The target is a TIGR01244 family phosphatase from Rhizobium: MHRILPPKEPQMSIRSIDPSFHVTSQIKPSQLREIAELGFKTVICMRPDKEGFLQPSFEEVEEAARGAGLEAHYLPVIPGSISFDQARQLKELLANQSGPILAYCASGMRCVAAYDLAKRA

The starting design is an 89-residue minibinder: SEKERYLKEMIELLKGIRDKYKDDKLVRMAAENQIKALEAEPFNIDKAFDEHAELKEAFEEYEKKKGVKLSPGTRRAMERIEALLYKLL

Folding the sequences together gives this model.
């Protein structure tokens, strides 16, 4: 640890939906260590690969998550197009994880919609 | 209507961004895409939020590439657009 560190800004706008489920915008691989330090145990990518201009692939996020001791799951959702099967898969993840989940897409809004459907499924 | 006023204001702000940054392809394209999402019928608020996130990412790359921070005016425009999106929820 250096005595003169650059300012470390946790630049993640994380929104808590409930104690077990939180949402955010696109995660960068460089943020996964910070995510682990915040106490998350699982990240869920709900953004299909190659959707955005500068989007890291899920594989890049997954590799960084593994390096930080986090589980990573790929559950891609096209905007406005969540299926019952996807909602059921999310419900299973919610039931089986040992700690809080951080889900992301481009803005977090799909994750909120998916969570709402999973709770009713 | 109030929704039409918010959409119109956001579109005007985005047109200003598109014109100011017309020489940066990523910023110009992201601004144009957000304008298209705000003009779409039917209007999809989730799509509008997603395109706003893409524009923010385009500006992060712009700042990195140019070694600058966004001007206060551009930052205020981006904050205002985001605030108006939340009013439409």
């Amino acid at each position: 640890m250096h005595r003169i560190l650059p300012p470390k800004e946790p630049q993640m706008s994380i929104r808590s939906i409930d104690p077990s489920f939180h949402v955010t915008s696109q995660i960068k691989p460089s943020q996964l260590r910070e995510i682990a330090e915040l106490g998350f145990k699982t990240v869920i990518c709900m953004r299909p690969d190659k959707e955005g201009f500068l989007q890291p692939s899920f594989e890049e996020v997954e590799e960084a998550a593994r390096g930080a001791g986090l589980e990573a799951h790929y559950l891609p959702v096209i905007p406005g197009s969540i299926s019952f099967d996807q909602a059921r898969q999310l419900k299973e993840l919610l039931a089986n994880q040992s700690g809080p989940i951080l889900a992301y897409c481009a803005s977090g809004m799909r994750c909120v919609a998916a969570y709402d459907l999973a709770k009713r499924a | 209507s109030e929704k039409e006023r918010y959409l119109k204001e956001m579109i005007e702000l985005l047109k200003g961004i598109r014109d100011k940054y017309k020489d940066d392809k990523l910023v110009r394209m992201a601004a144009e895409n957000q304008i298209k999402a705000l003009e779409a019928e039917p209007f999809n608020i989730d799509k509008a939020f997603d395109e706003h996130a893409e524009l923010k990412e385009a500006f992060e790359e712009y700042e990195k590439k140019k070694g600058v921070k966004l001007s206060p005016g551009t930052r205020r425009a981006m904050e205002r657009i985001e605030a108006l999106l939340y009013k439409l929820l």

All the structures and binding effects described here are computed predictions, and none has been measured at the bench.

What does D50I/A53I do to the starting design? The binder's Asp50 touches target Ala106, hydrogen bonds to Ser107 and forms a salt bridge with Arg110, while binder Ala53 rests against that same serine. The candidate scores below the starting design, which remains the parent. It has no reliable predicted binding mode, possibly because isoleucine cannot replace the aspartate's polar bonds and adds bulk at both positions.

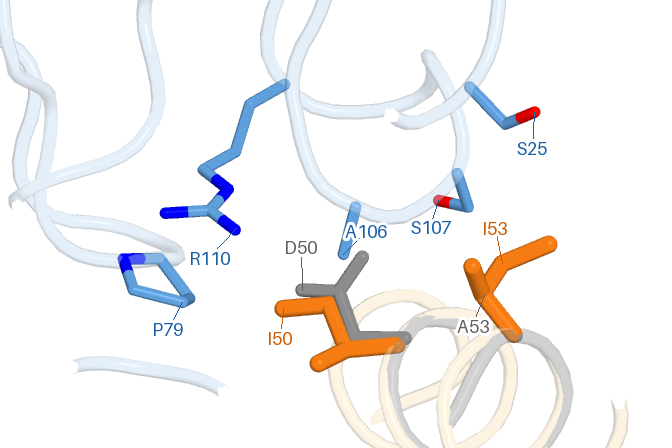
D50I/A53I is overlaid on the parent's pose near target Ala106, Ser107 and Arg110, with old side chains gray, new ones orange and target residues blue. Here and below, any dashes link polar atoms that lie close in one sampled model; the text follows the consensus of the predictions, so the two can differ.

How does A58V fare? Ala58, on the binder's third helix, makes no consistent contact with the target. This candidate scores above the parent and takes its place. Val58 only grazes target Phe53 and Leu54, and elsewhere binder Asp46 now meets target Met109. A little more hydrophobic surface beside that greasy loop may help, though such light contact is a thin explanation.

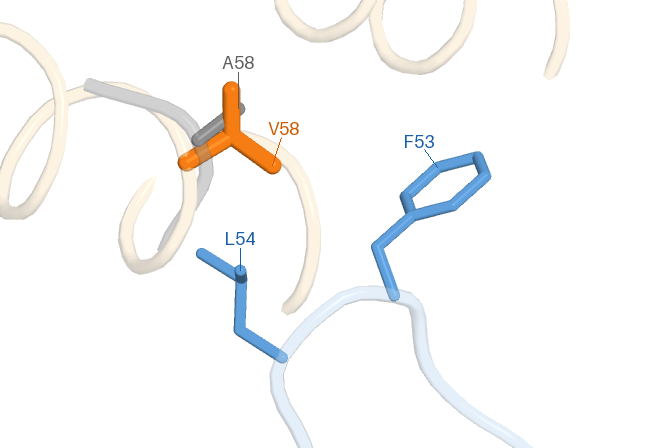
A58V is shown with target Phe53 and Leu54.

What happens with E39K/D46E? In the binder, Glu39 on the second helix has no regular target partner, and Asp46 lies against target Met109. The pair scores above the parent, so both mutations carry forward. Lys39 stays out of the interface, whereas Glu46 touches target Met109 and Arg110 and hydrogen bonds to the backbone of Gly80. Glutamate's longer reach is a plausible cause, although neither mutation is tested alone.

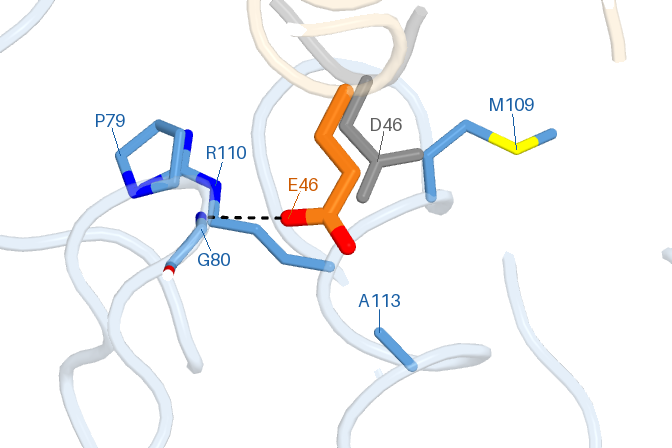
D46E appears beside target Gly80, Met109 and Arg110.

Where does E46L/L89W land? It replaces that same glutamate, with its bond to target Gly80, and the binder's terminal Leu89, which just brushes target Met109. It scores above the parent and becomes the new one. Leu46 nestles among target Pro79, Met109, Arg110 and Ala113, and Trp89 settles against Met109 too.

Other contacts shift as well: binder Asn44 gains a hydrogen bond to the target's Pro79 backbone, binder Glu57 pairs with target Arg47, and binder Asp50 loses its bond to the target's Ser107 backbone. Covering the largely nonpolar patch around Met109 probably outweighs the lost bonds, but the credit cannot be divided between the mutations.

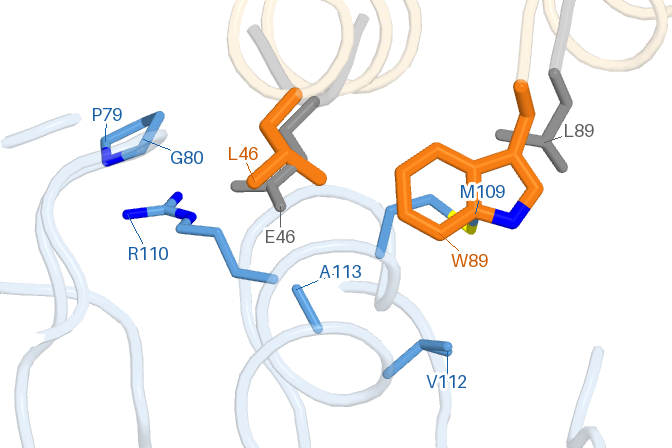
E46L/L89W is shown among target Pro79, Met109, Arg110 and Ala113.

What about L46I/D50P? The binder's Leu46 occupies that nonpolar patch, and its Asp50 engages target Ala106, Ser107 and Arg110. The result scores far below the parent, with no dependable placement on the target. Proline tends to disrupt a helix and cannot form a salt bridge, making it the likelier culprit, though isoleucine's different branching could also matter.

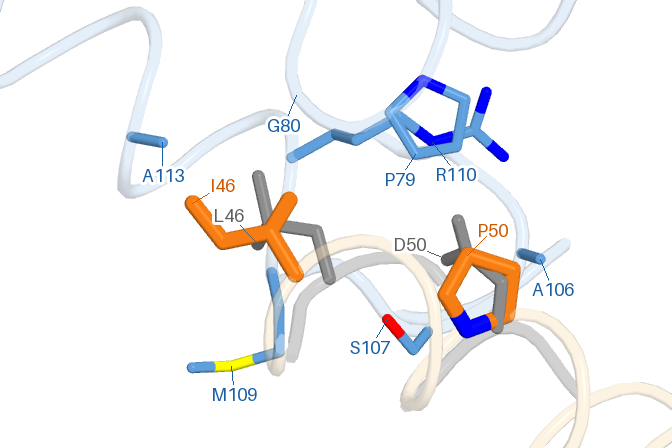
L46I/D50P is laid onto the parent's pose, near target Pro79, Ser107, Met109 and Arg110.

How does A30N/Y86W compare? Binder Ala30 skims target Phe53, while Tyr86, on the binder's fourth helix, hydrogen bonds to target Arg15 and leans on Met109. This candidate scores far below the parent. Asn30 finds no steady partner, and Trp86 touches both of the tyrosine's partners without the hydrogen bond. Binder Met29 lets go of Phe53, and binder Asn44 and Leu46 lose target Pro79. Either the bulkier ring or the new polar group may be nudging the binder out of position.

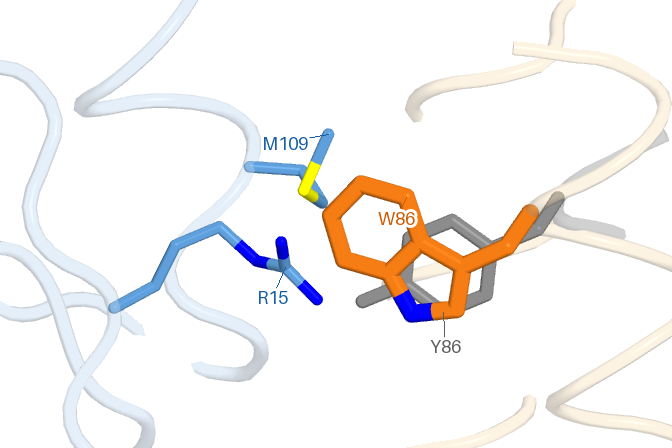
Y86W sits next to target Arg15 and Met109.

What comes of E57Q/F59L? The binder's Glu57 forms a salt bridge with target Arg47, and its Phe59 has no lasting target contact. The candidate scores about level with the parent, which is kept. Gln57 rests against target Leu54, and Leu59 remains uninvolved. The salt bridge seems dispensable, or the new contact makes up for it.

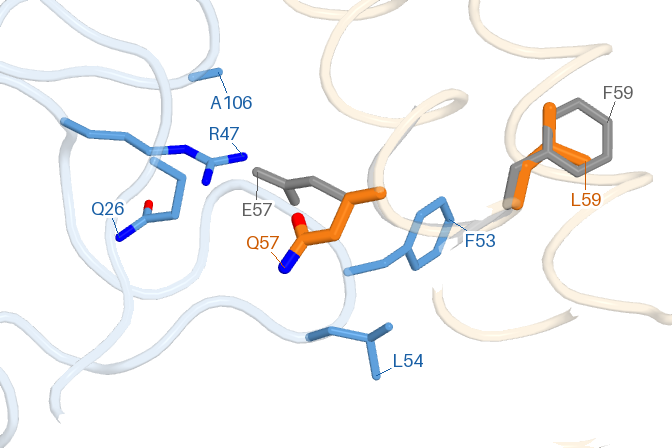
E57Q/F59L is drawn with target Arg47, Phe53 and Leu54.

What is the effect of Y86F? This removes only the hydroxyl from binder Tyr86, the group that bonds to target Arg15. It scores about the same as the parent and is not adopted. Phe86 lies against target Arg15 and Met109, suggesting that a ring of this size is enough and the hydrogen bond adds little.

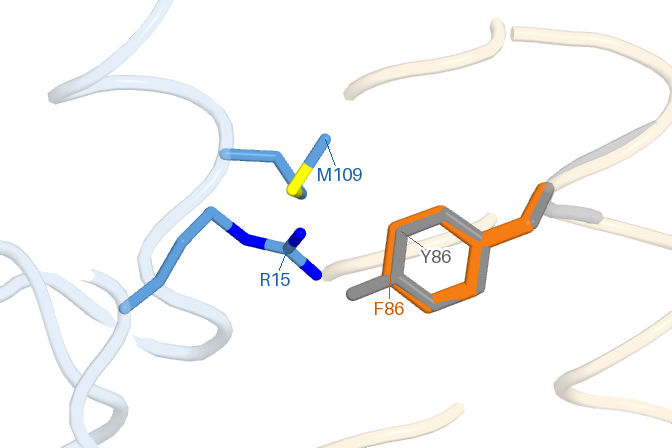
Y86F is shown beside target Arg15 and Met109.

And K47A/Y86K? Binder Lys47 has only a glancing contact with target Pro79, while binder Tyr86 again starts out spanning Arg15 and Met109. Together the mutations score far below the parent. Ala47 keeps the glancing contact, but Lys86 holds neither of the tyrosine's partners. Losing the ring and placing a positive charge near an arginine is the likely problem, although K47A may contribute.

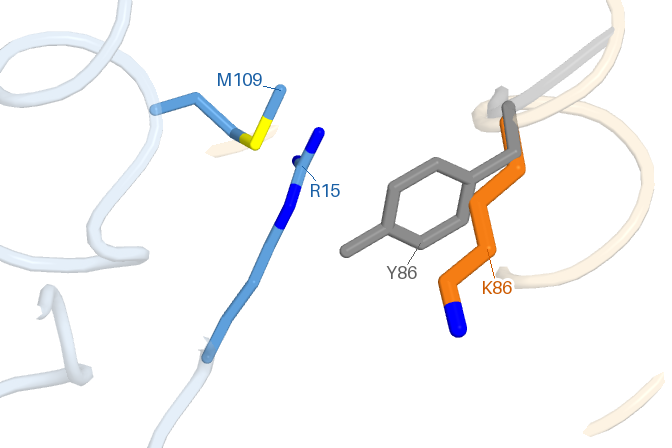
Y86K appears with target Arg15 and Met109.

What does H52A/F59L bring? Neither His52 nor Phe59, both on the binder's third helix, consistently touches the target. The candidate scores above the parent and replaces it. The new side chains make no steady target contacts either, though binder Glu57 trades its salt bridge with target Arg47 for contact with Leu54. The contacts do not explain the gain. F59L made no difference alongside E57Q, which hints at a role for H52A without isolating it.

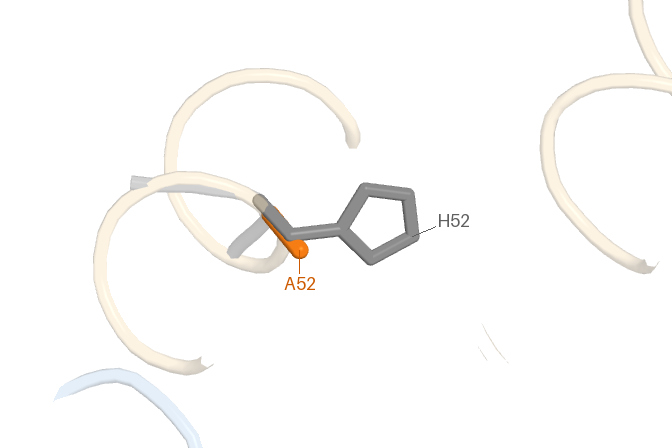
H52A is shown with no target residue near enough to draw.

How does E54N/K64L do? Binder Glu54 forms a salt bridge with target Arg47, touches Gly52 and hydrogen bonds to the Phe53 backbone. Binder Lys64 sits near another positive charge, target Lys28. This pair scores below the parent. Asn54 keeps the backbone bond and touches Phe53, while Leu64 has no stable contact. Losing Glu54's salt bridge may cost more than relieving the repulsion gains, even though binder Glu57 returns to Arg47.

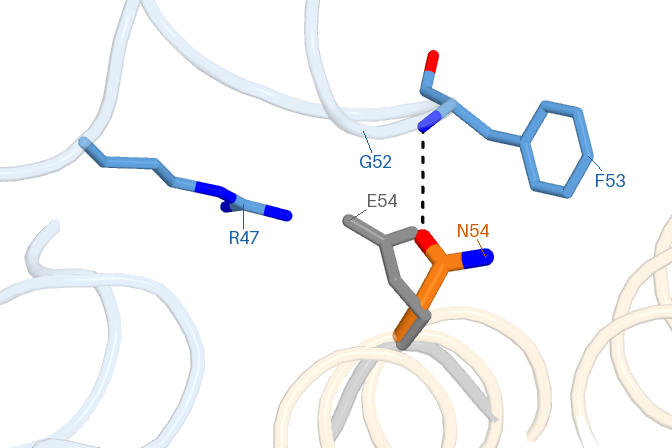
E54N is seen with target Arg47, Gly52 and Phe53.

What follows from L46D/F49P? The binder's Leu46 and Phe49 both press against target Met109, and the leucine also covers the surrounding patch. The candidate scores far below the parent, and the prediction settles on no trustworthy complex. Two hydrophobic contacts are removed as a proline enters the main binding helix, and either change could be responsible.

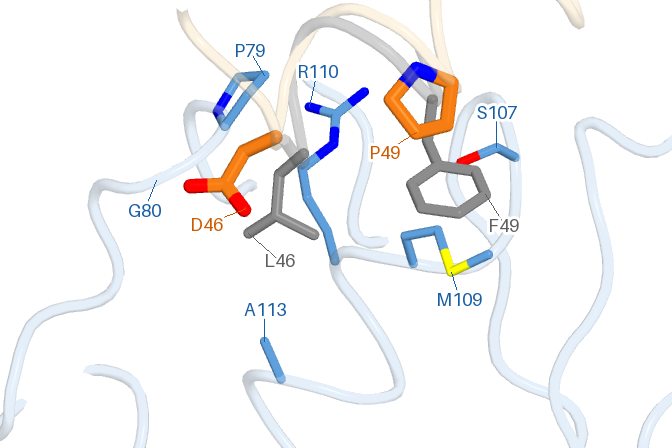
L46D/F49P is shown near target Pro79, Met109, Arg110 and Ala113.

Where does L26F stand? Leu26, on the binder's second helix, lies against target Phe53. The mutant scores below the parent. Phe26 still meets Phe53, but across the interface binder Leu46 loses target Ala113. The larger, stiffer ring may shift how the binder sits, so leucine appears the better fit.

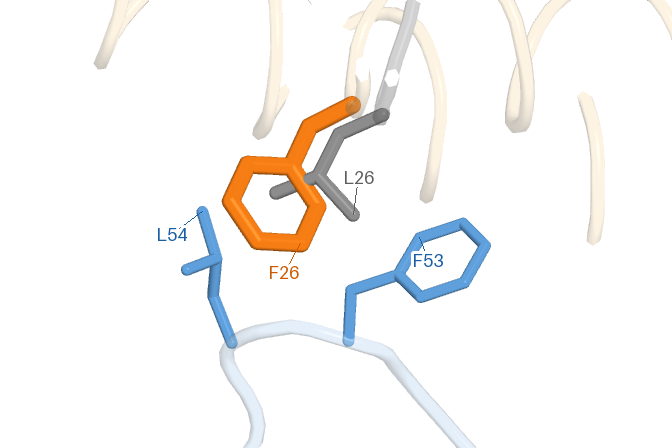
L26F is pictured with target Phe53 and Leu54.

How does A30L/L46E turn out? Binder Ala30 lightly touches target Phe53, and binder Leu46 contacts target Pro79, Met109, Arg110 and Ala113. It scores far below the parent. Leu30 makes fuller contact with Phe53, but binder Glu54 loses its hold on target Gly52 and the Phe53 backbone. Glu46 recovers the bond to target Gly80 while giving up Met109 and Ala113. Crowding at the Phe53 loop, poorer cover of the nonpolar patch, or both could explain the drop, despite new contacts from binder Asp50 and Trp89.

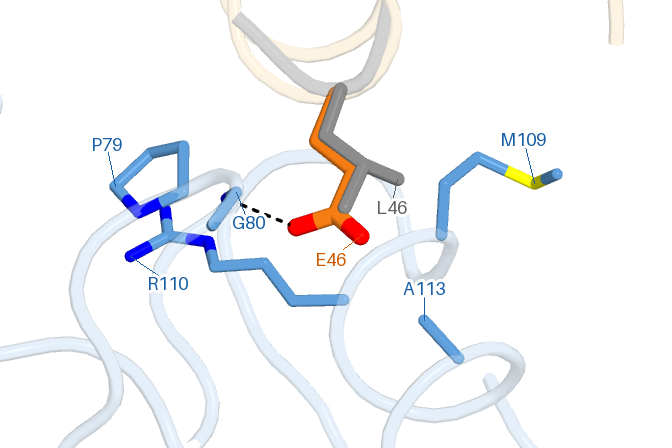
L46E is drawn among target Pro79, Gly80, Met109, Arg110 and Ala113.

What happens with D50E/W89I? Binder Asp50 touches target Ala106 and pairs with Arg110, close to the like-charged Glu51, while binder Trp89 rests on target Met109. The candidate scores far below the parent and cannot be placed on the target with confidence. Glutamate keeps the charge, so side-chain length may matter at position 50, but losing the tryptophan could be just as important.

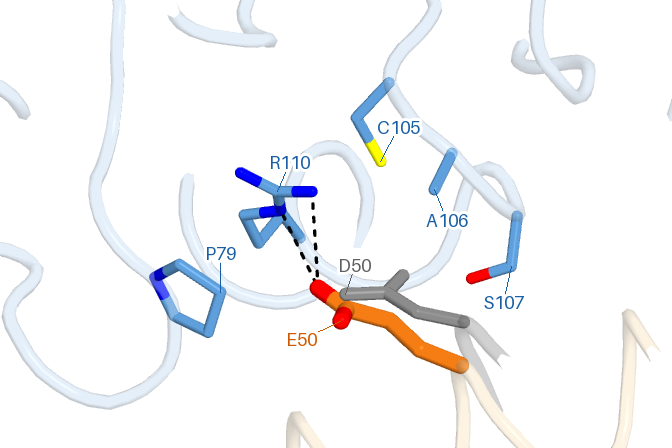
D50E appears near target Ala106, Ser107 and Arg110.

What does L26F/L46F do? These binder leucines contact target Phe53 and the Met109 patch, respectively. The combination scores far below the parent. Phe26 stays on Phe53, and Phe46 keeps all of the leucine's partners while adding target Gly80. Binder Glu61 gains a salt bridge with target Lys28, but binder Ala53 loses target Ala106. Since L26F alone costs less, Phe46 probably adds to the damage, perhaps by propping the helix away from the target.

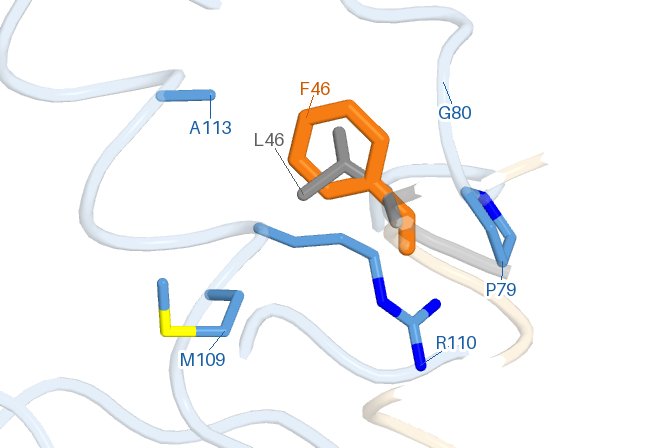
L46F is shown with target Pro79, Gly80, Met109, Arg110 and Ala113.

The best design overall is the H52A/F59L candidate, which scores far above the starting design and differs from it by E39K/D46L/H52A/A58V/F59L/L89W. Its complex is predicted with confidence, and its sequence is: SEKERYLKEMIELLKGIRDKYKDDKLVRMAAENQIKALKAEPFNILKAFDEAAELKEVLEEYEKKKGVKLSPGTRRAMERIEALLYKLW

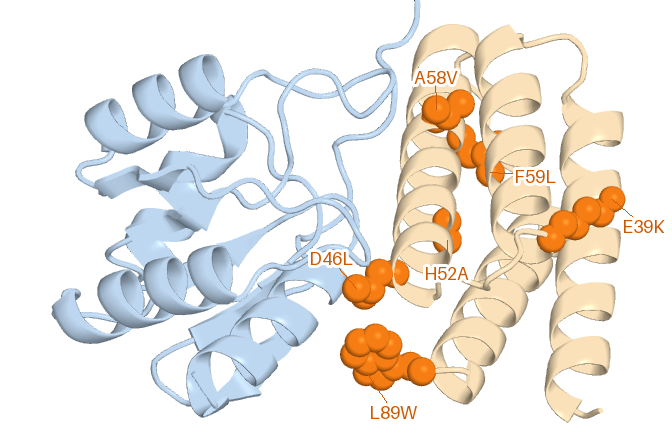
The whole final complex has the target in pale blue and the binder in pale orange, with side chains that differ from the start as orange spheres.

For this target, the predictions favor a binder that covers two hydrophobic areas, with acidic residues in between. The target's Met109 patch suits leucine at binder position 46, supported by aromatic Phe49, Tyr86 and Trp89, with binder Asn44 bonding to the nearby backbone of target Pro79. Phenylalanine serves about as well as tyrosine at 86. The target's Phe53 suits flexible nonpolar side chains such as binder Leu26 and Met29, while binder Glu57 and Glu61 flank target Leu54, and valine is preferred to alanine at binder position 58.

Between those areas, the predictions favor keeping binder Asp50 opposite target Arg110, binder Glu54 opposite target Arg47, and the small binder Ala53 against target Ala106 and Ser107. Every candidate that replaces Asp50 loses its reliable placement, though each also carries a second mutation.

The predictions disfavor prolines in the binder's third helix, phenylalanine at 26, an acid or a ring in place of Leu46, larger residues at 30, and lysine or tryptophan at 86. Apart from L26F, those warnings rest on paired mutations, so they are less certain for any single position.